Interface mutations in a minibinder designed against a bacterial pyridoxamine 5'-phosphate oxidase N-terminal domain-containing protein

Target sequence: MTKMSQEVKRAIAEIKPGLIATASRTGKPNVSAKGSLRVLDDEHLLFVDVRSPGTLNNLQENPQVAILCLDPATRSGCRVSGISEILEAGPLFDQLSQEYAARNMAVKHVVKVAVEDSYTFKV

Starting binder, 84 residues: SELSPEESRARVEAKIKNFLKFIVEYAAPFMTKDEIAEAALEFVFLNPDFSELEKEIVRELFAKEVSKKSPYSEEELLKALRAA

Co-folded model of the target and the binder:
């Protein structure tokens, strides 16, 4: 695992949505957009799943994830790669479920990402 | 003071522009109807002060713009967005 720089953490906090790239065991790609993407700590991100079966089906058989945050106005952002863990219970799942349920969104899963690599960029 | 319908639309359009442009340009061909509806709900979550009118404007804008690059029609997307 690798610590994210302060610049990467700021980009994730400020640029919405994050695009989440996943692949099946055989490499069939999927991309979804997650406004819930956020920094959990220096080495972890999280996002929630309400109704993203393409992403979750992939992560259940291939935990690798790539993440892109791009601000199209500044043409800058960050990229993260990492390994996912799918949570359906426990303190973090309960916390996020309660947060979203207060606004009528039923969280099915919390995806926690252990960061392997991260960097900022400008195009 | 309460926004007019025209002011509400302008406010949503300003806030949603980059969020929606990024999805349309980079993600929409890969997203299911459920994932598109989820993204709109997550955008509404990021804007907790949106009125019911503003939430409906989000649904309409998502359906209109995402349909340009998705396999789903505007009508199919709007139906999914309103069912969410």
């Amino acid at each position: 695992m690798t610590k994210m720089s302060q610049e990467v953490k700021r980009a994730i906090a400020e640029i919405k949505p994050g695009l989440i790239a996943t692949a099946s065991r055989t490499g069939k790609p999927n991309v979804s957009a997650k406004g819930s993407l956020r920094v959990l700590d220096d080495e972890h991100l999280l996002f929630v799943d309400v109704r993203s079966p393409g992403t979750l089906n992939n992560l259940q058989e291939n935990p690798q994830v790539a993440i892109l945050c791009l601000d199209p106005a500044t043409r800058s952002g960050c990229r993260v790669s990492g390994i996912s863990e799918i949570l359906e219970a426990g303190p973090l799942f309960d916390q996020l479920s309660q947060e979203y349920a207060a606004r009528n969104m039923a969280v099915k899963h919390v995806v926690k990402v252990a960061v392997e690599d991260s960097y900022t960029f400008k195009v | 003071s309460e926004l007019s319908p025209e002011e509400s639309r302008a406010r949503v359009e300003a806030k949603i522009k980059n969020f929606l442009k990024f999805i349309v340009e980079y993600a929409a061909p890969f997203m299911t109807k459920d994932e598109i509806a989820e993204a709109a709900l997550e955008f509404v979550f990021l804007n907790p002060d949106f009125s019911e009118l503003e939430k409906e404007i989000v649904r309409e804008l998502f359906a209109k713009e995402v349909s340009k690059k998705s396999p789903y029609s505007e009508e199919e997307l709007l139906k999914a967005l309103r069912a969410a």

The site on the target comprised a nonpolar patch (Pro17, Leu19, Leu70, Pro72), a strand and loop running from Ala33 to Ser36, a largely polar loop from Asp49 to Ser52, and a group of long side chains (Tyr100, Arg103, Met105). Binder helix 1 covered the nonpolar patch, and helix 2 faced most of the remainder. All structures and binding changes were computed, not observed experimentally. Each step mutated the parent, meaning the best binder up to that point.

Step 1 introduced Phe22Leu/Ala27Lys in helix 1. Phe22 had rested on target Pro17, Leu19 and Leu68 through Leu70, and Ala27 on target Leu19. Predicted binding after these mutations was much weaker, and no reliable pose emerged. A charged lysine may have suited the nonpolar patch poorly, but the two effects were not separated.

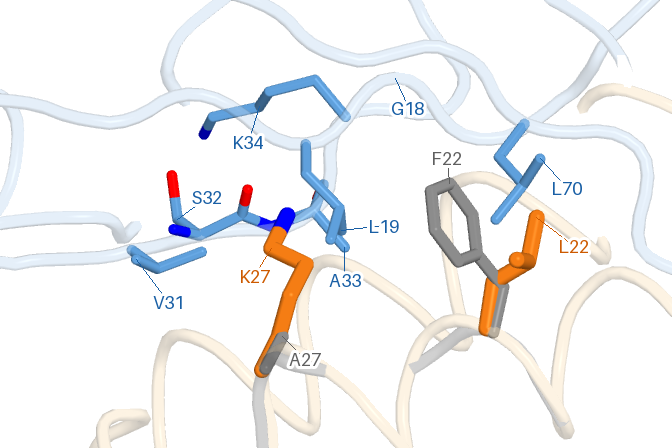
Phe22Leu/Ala27Lys overlaid on the parent's pose, with old side chains gray, new ones orange and target residues, including Leu19, Ala33 and Leu70, blue. Dashes in these pictures mark polar contacts in a single prediction; the discussion ignores those that don't recur across predictions.

Step 2 tested Tyr26Leu/Ala27Met. Both original residues had touched target Leu19, and the tyrosine also reached Leu70. Due to this pair, the modelled interaction was undermined, leaving the binder's placement uncertain. Loss of the aromatic ring, crowding at position 27, or both could have been responsible.

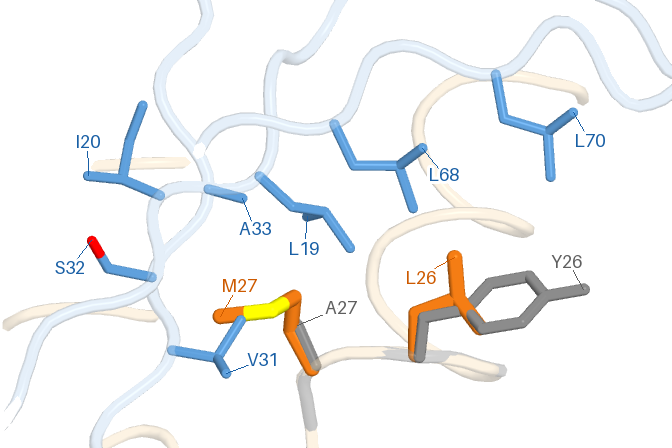
Tyr26Leu/Ala27Met overlaid on the parent's pose, near target Leu19, Val31 and Leu70.

Step 3 made Leu41Ile in helix 2, where the leucine had lain against target Met105. With Leu41Ile, the predicted affinity fell. No dependable complex was available to explain this, although isoleucine branches closer to the backbone and may have fitted the helix or the methionine less well.

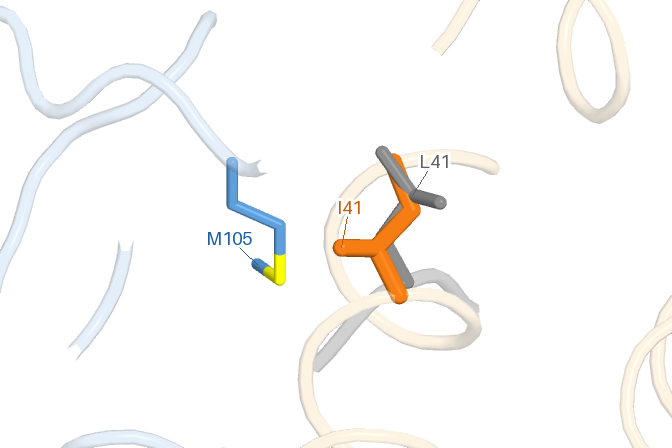
Leu41Ile beside target Met105.

Step 4, Asn18Met, replaced a helix 1 residue that had contacted target Pro72. Binding after Asn18Met was predicted to be weaker, so the starting design remained the parent. The variant's pose was unresolved, and the cause was unclear.

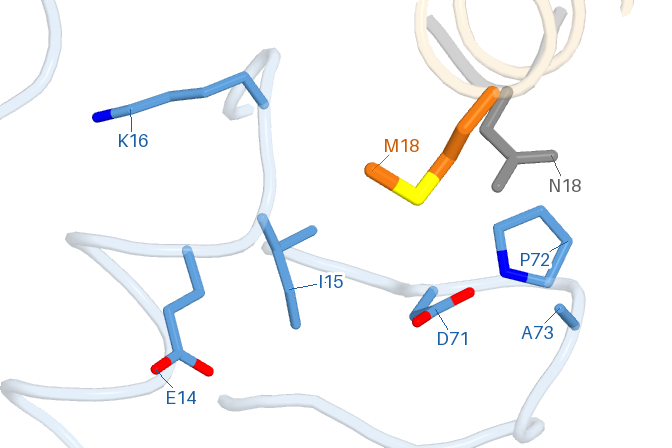
Asn18Met near target Ile15, Lys16 and Pro72.

Step 5 introduced Glu42His in helix 2. The glutamate had formed hydrogen bonds to the backbone of target Gly35 and Ser36. Due to Glu42His, the computed interaction was reinforced, and the variant became the parent. The histidine nestled against target Lys34, Gly35, Ser36 and Val48 and hydrogen-bonded to both the backbone and side chain of Ser36. Elsewhere, binder Glu35 gained a hydrogen bond to target Asn30, and binder Pro48 met target Arg103. The imidazole probably helped by adding a compact packing surface while still bonding to the loop.

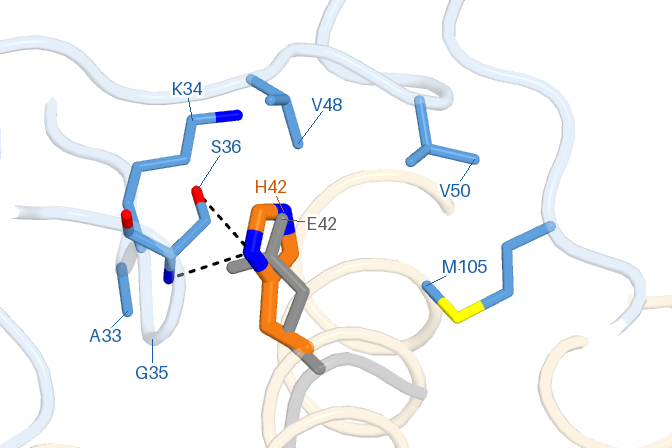
Glu42His among target Lys34, Gly35, Ser36 and Val48.

Step 6 tested Glu38Arg/Asn47Thr. Glu38, in helix 2, had formed a salt bridge with target Lys34 and hydrogen bonds to Ser52 and the backbone of Val50 and Arg51, despite lying near the target's acidic Asp49. Binder Asn47, in a loop, had no persistent contact. With these mutations, the predicted affinity fell sharply, and the binder could not be placed reliably. Charge reversal was the likelier cause, since arginine would repel the lysine and could not accept hydrogen bonds as the carboxylate could, but it was not tested alone.

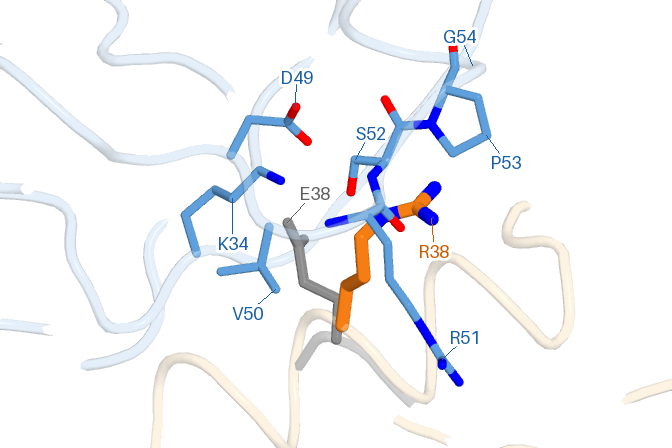
Glu38Arg overlaid on the parent's pose, near target Lys34 and Asp49 through Ser52.

Step 7 combined Ala39Lys/Phe45Val in helix 2. Ala39 had only grazed target Ala33, whereas Phe45 had contacted target Glu99, Tyr100, Arg103 and Met105, with a hydrogen bond from its backbone to Arg103. Modelled binding after the pair was much weaker, with no credible pose. The lysine may have lacked room, or valine may have been a poor fit in the helix.

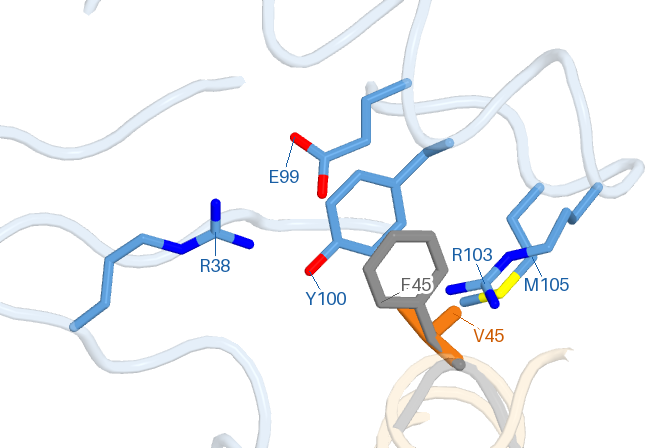
Phe45Val overlaid on the parent's pose, near target Glu99, Tyr100, Arg103 and Met105.

Step 8 changed only the alanine beside target Ala33, through Ala39Val. Due to this mutation, the predicted interaction was severely undermined, and no bound arrangement could be trusted. The alanine's light contact may therefore have marked a tight space with no room for a larger group. Such crowding could also have accounted for step 7.

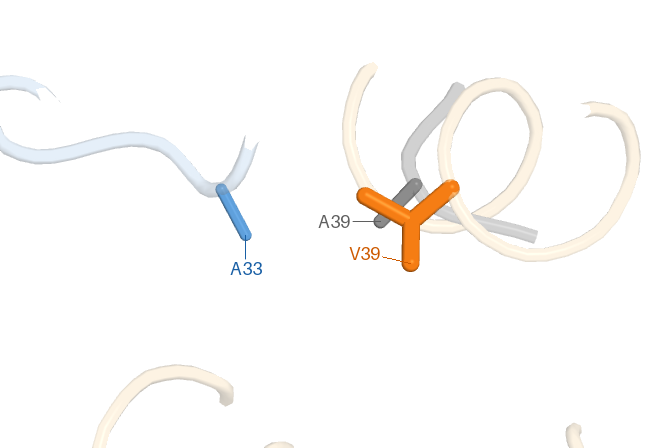
Ala39Val beside target Ala33.

Step 9 made Phe22Ile, removing the ring that had covered target Pro17, Leu19 and Leu68 through Leu70. With Phe22Ile, the predicted affinity rose, and the mutation was carried forward. Isoleucine kept the contacts with target Pro17 and Leu19 and exchanged the others for Pro72. Binder Met31 reached target Ala33, binder Ala27 left Leu19, and binder Glu35 moved its hydrogen bond from target Asn30 to Ser32. A smaller side chain may have let the helices settle more comfortably on the target.

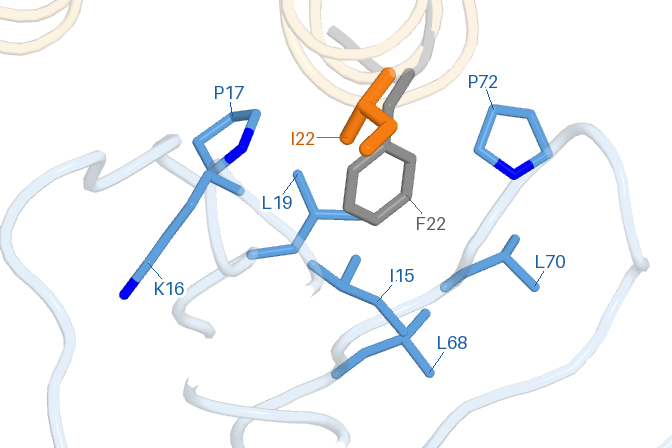
Phe22Ile among target Pro17, Leu19, Leu70 and Pro72.

Step 10 introduced Glu35Asp/Phe45Ala in helix 2. Glu35 had bonded to target Ser32 and touched Ser52, while Phe45 had leaned on target Glu99, Tyr100, Arg103 and Met105. Computed binding after the pair was stronger, and both mutations entered the parent. Asp35 hydrogen-bonded to target Ser52, and Ala45 still touched target Tyr100 and Arg103, keeping its backbone hydrogen bond to the latter. Among other shifts, binder Ala27 regained target Leu19 and binder Phe30 lost target Val31. The ring at position 45 was evidently dispensable here, although the gain could not be assigned to either mutation.

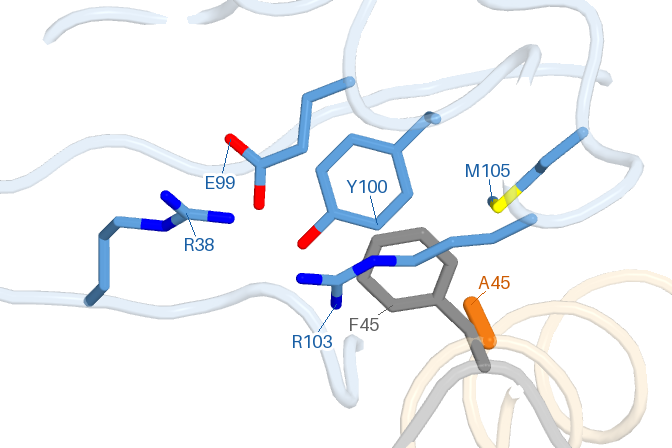
Phe45Ala near target Glu99, Tyr100, Arg103 and Met105.

Step 11 tested His42Asn. In the parent, the histidine had contacted target Lys34, Val48 and Met105 as well as bonding to Gly35 and Ser36. Due to His42Asn, the modelled interaction was undermined. Asparagine held only target Gly35, through packing and a bond to its backbone. It was probably too small to span the space that the ring had occupied.

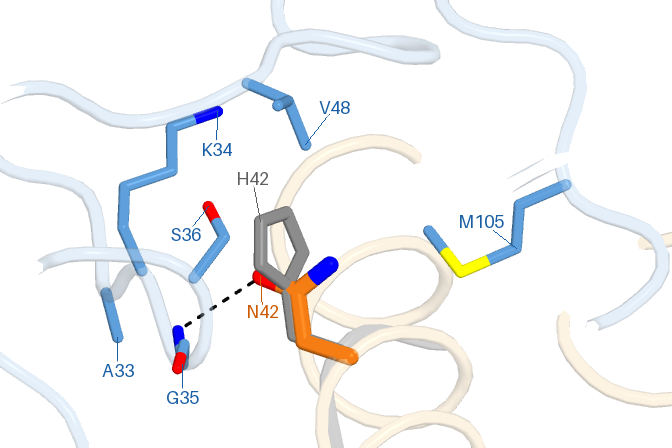
His42Asn among target Lys34, Gly35, Ser36 and Val48.

Step 12 made Leu46His in helix 2, where the leucine had rested against target Lys16. With Leu46His, the predicted affinity stayed about where it was, and the parent was kept. The histidine instead touched and hydrogen-bonded to target Tyr100, while binder Leu41 lost target Met105 and binder Ala45 lost its bond to target Arg103. These gains and losses may have cancelled.

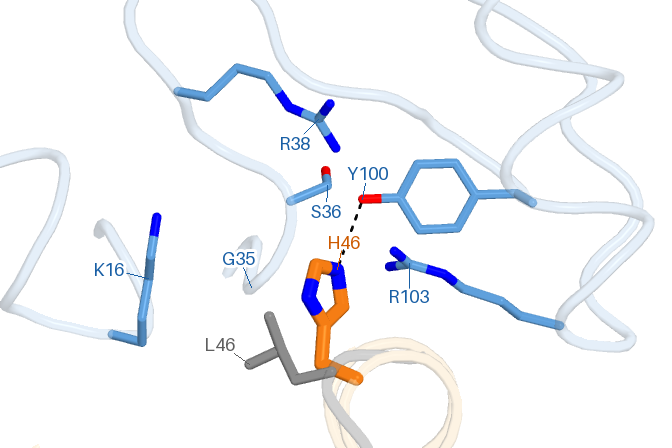
Leu46His near target Lys16, Tyr100 and Arg103.

Step 13, Ala84Tyr, altered the binder's C-terminal residue, which had just brushed target Arg51. Predicted binding after Ala84Tyr was essentially the same, and the mutation was not retained. The tyrosine lay against that arginine, but a contact from a potentially mobile chain end apparently added little.

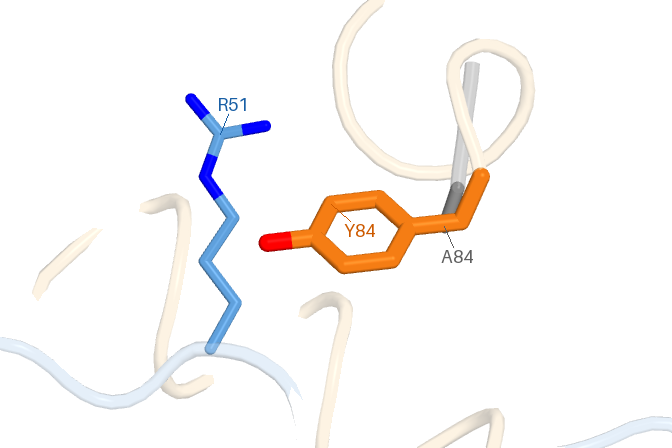
Ala84Tyr beside target Arg51.

Step 14 introduced Tyr26Phe in helix 1. The tyrosine had contacted target Leu19, Leu70 and Pro72. The computed interaction was largely undisturbed by Tyr26Phe, and the parent stood. Phenylalanine kept the latter two contacts but not Leu19, suggesting that the ring sufficed without its hydroxyl.

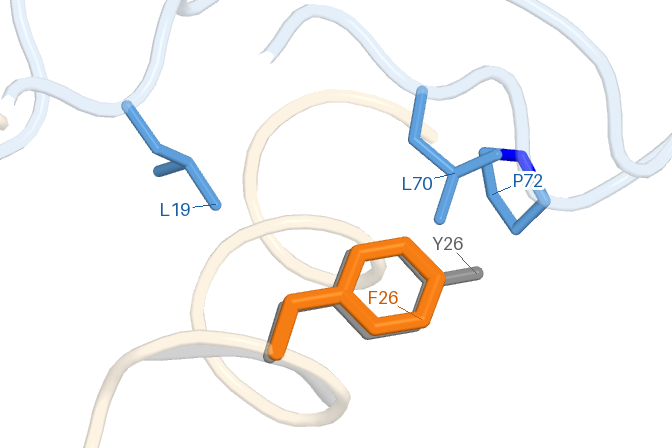
Tyr26Phe near target Leu19, Leu70 and Pro72.

Step 15 tested His42Tyr, replacing the ring that had bonded to target Gly35 and Ser36. With His42Tyr, the predicted affinity fell steeply. Tyrosine touched all of the histidine's neighbours and target Tyr100 besides, but traded the loop hydrogen bonds for one to the backbone of target Val48. Binder Glu38 also lost its bond to target Ser52, and binder Ala27 its contact with Leu19. The longer side chain probably displaced polar interactions that extra packing could not replace.

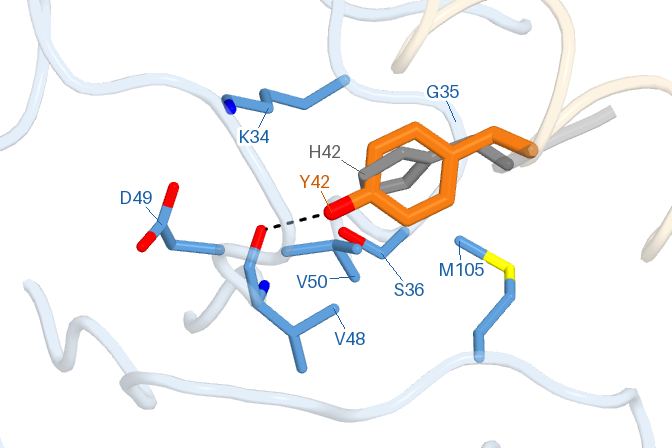
His42Tyr among target Gly35, Ser36, Val48 and Met105.

Step 16 made Ile22Ala, where the isoleucine had sat on target Pro17, Leu19 and Pro72. Modelled binding after Ile22Ala was about the same, and isoleucine was kept. Alanine only skimmed the patch, and binder Tyr26 lost target Leu19. This tolerance suggested that step 9 had owed more to removing phenylalanine than to any particular contact of isoleucine.

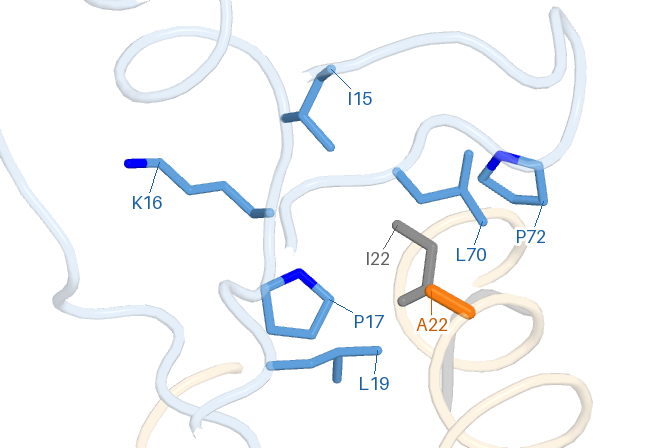
Ile22Ala among target Pro17, Leu19, Leu70 and Pro72.

The best design overall was that of step 10, carrying Phe22Ile/Glu35Asp/Glu42His/Phe45Ala. It had a confidently modelled interface and was predicted to bind far better than the starting design.

Its sequence: SELSPEESRARVEAKIKNFLKIIVEYAAPFMTKDDIAEAALHFVALNPDFSELEKEIVRELFAKEVSKKSPYSEEELLKALRAA

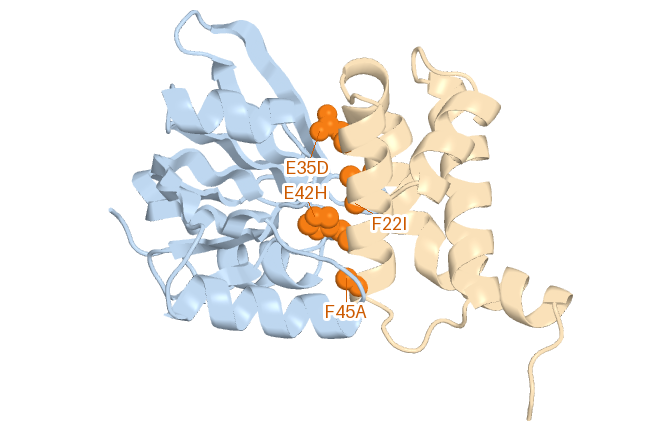
The whole final complex, with the target pale blue, the binder pale orange and side chains that differ from the start shown as orange spheres.

Taken together, the predictions favored a binder anchored by polar residues on helix 2. Position 42 was best served by histidine, which combined packing with hydrogen bonds to target Gly35 and Ser36; glutamate, asparagine and especially tyrosine fared worse. Position 38 appeared to need a carboxylate facing target Lys34 and the loop from Val50 to Ser52. Around these anchors, the models preferred alanine at 39, leucine at 41 against target Met105, and aspartate at 35 together with alanine at 45.

On helix 1, the predictions favored nonpolar coverage of target Pro17, Leu19, Leu70 and Pro72, with isoleucine or alanine at binder position 22 and either tyrosine or phenylalanine at 26. New contacts from binder positions 46 and 84 brought no clear benefit. The changes to avoid were added bulk at 39, methionine at 18, isoleucine at 41 and, on the evidence of paired mutations only, positive charge at 38 and long side chains at 27.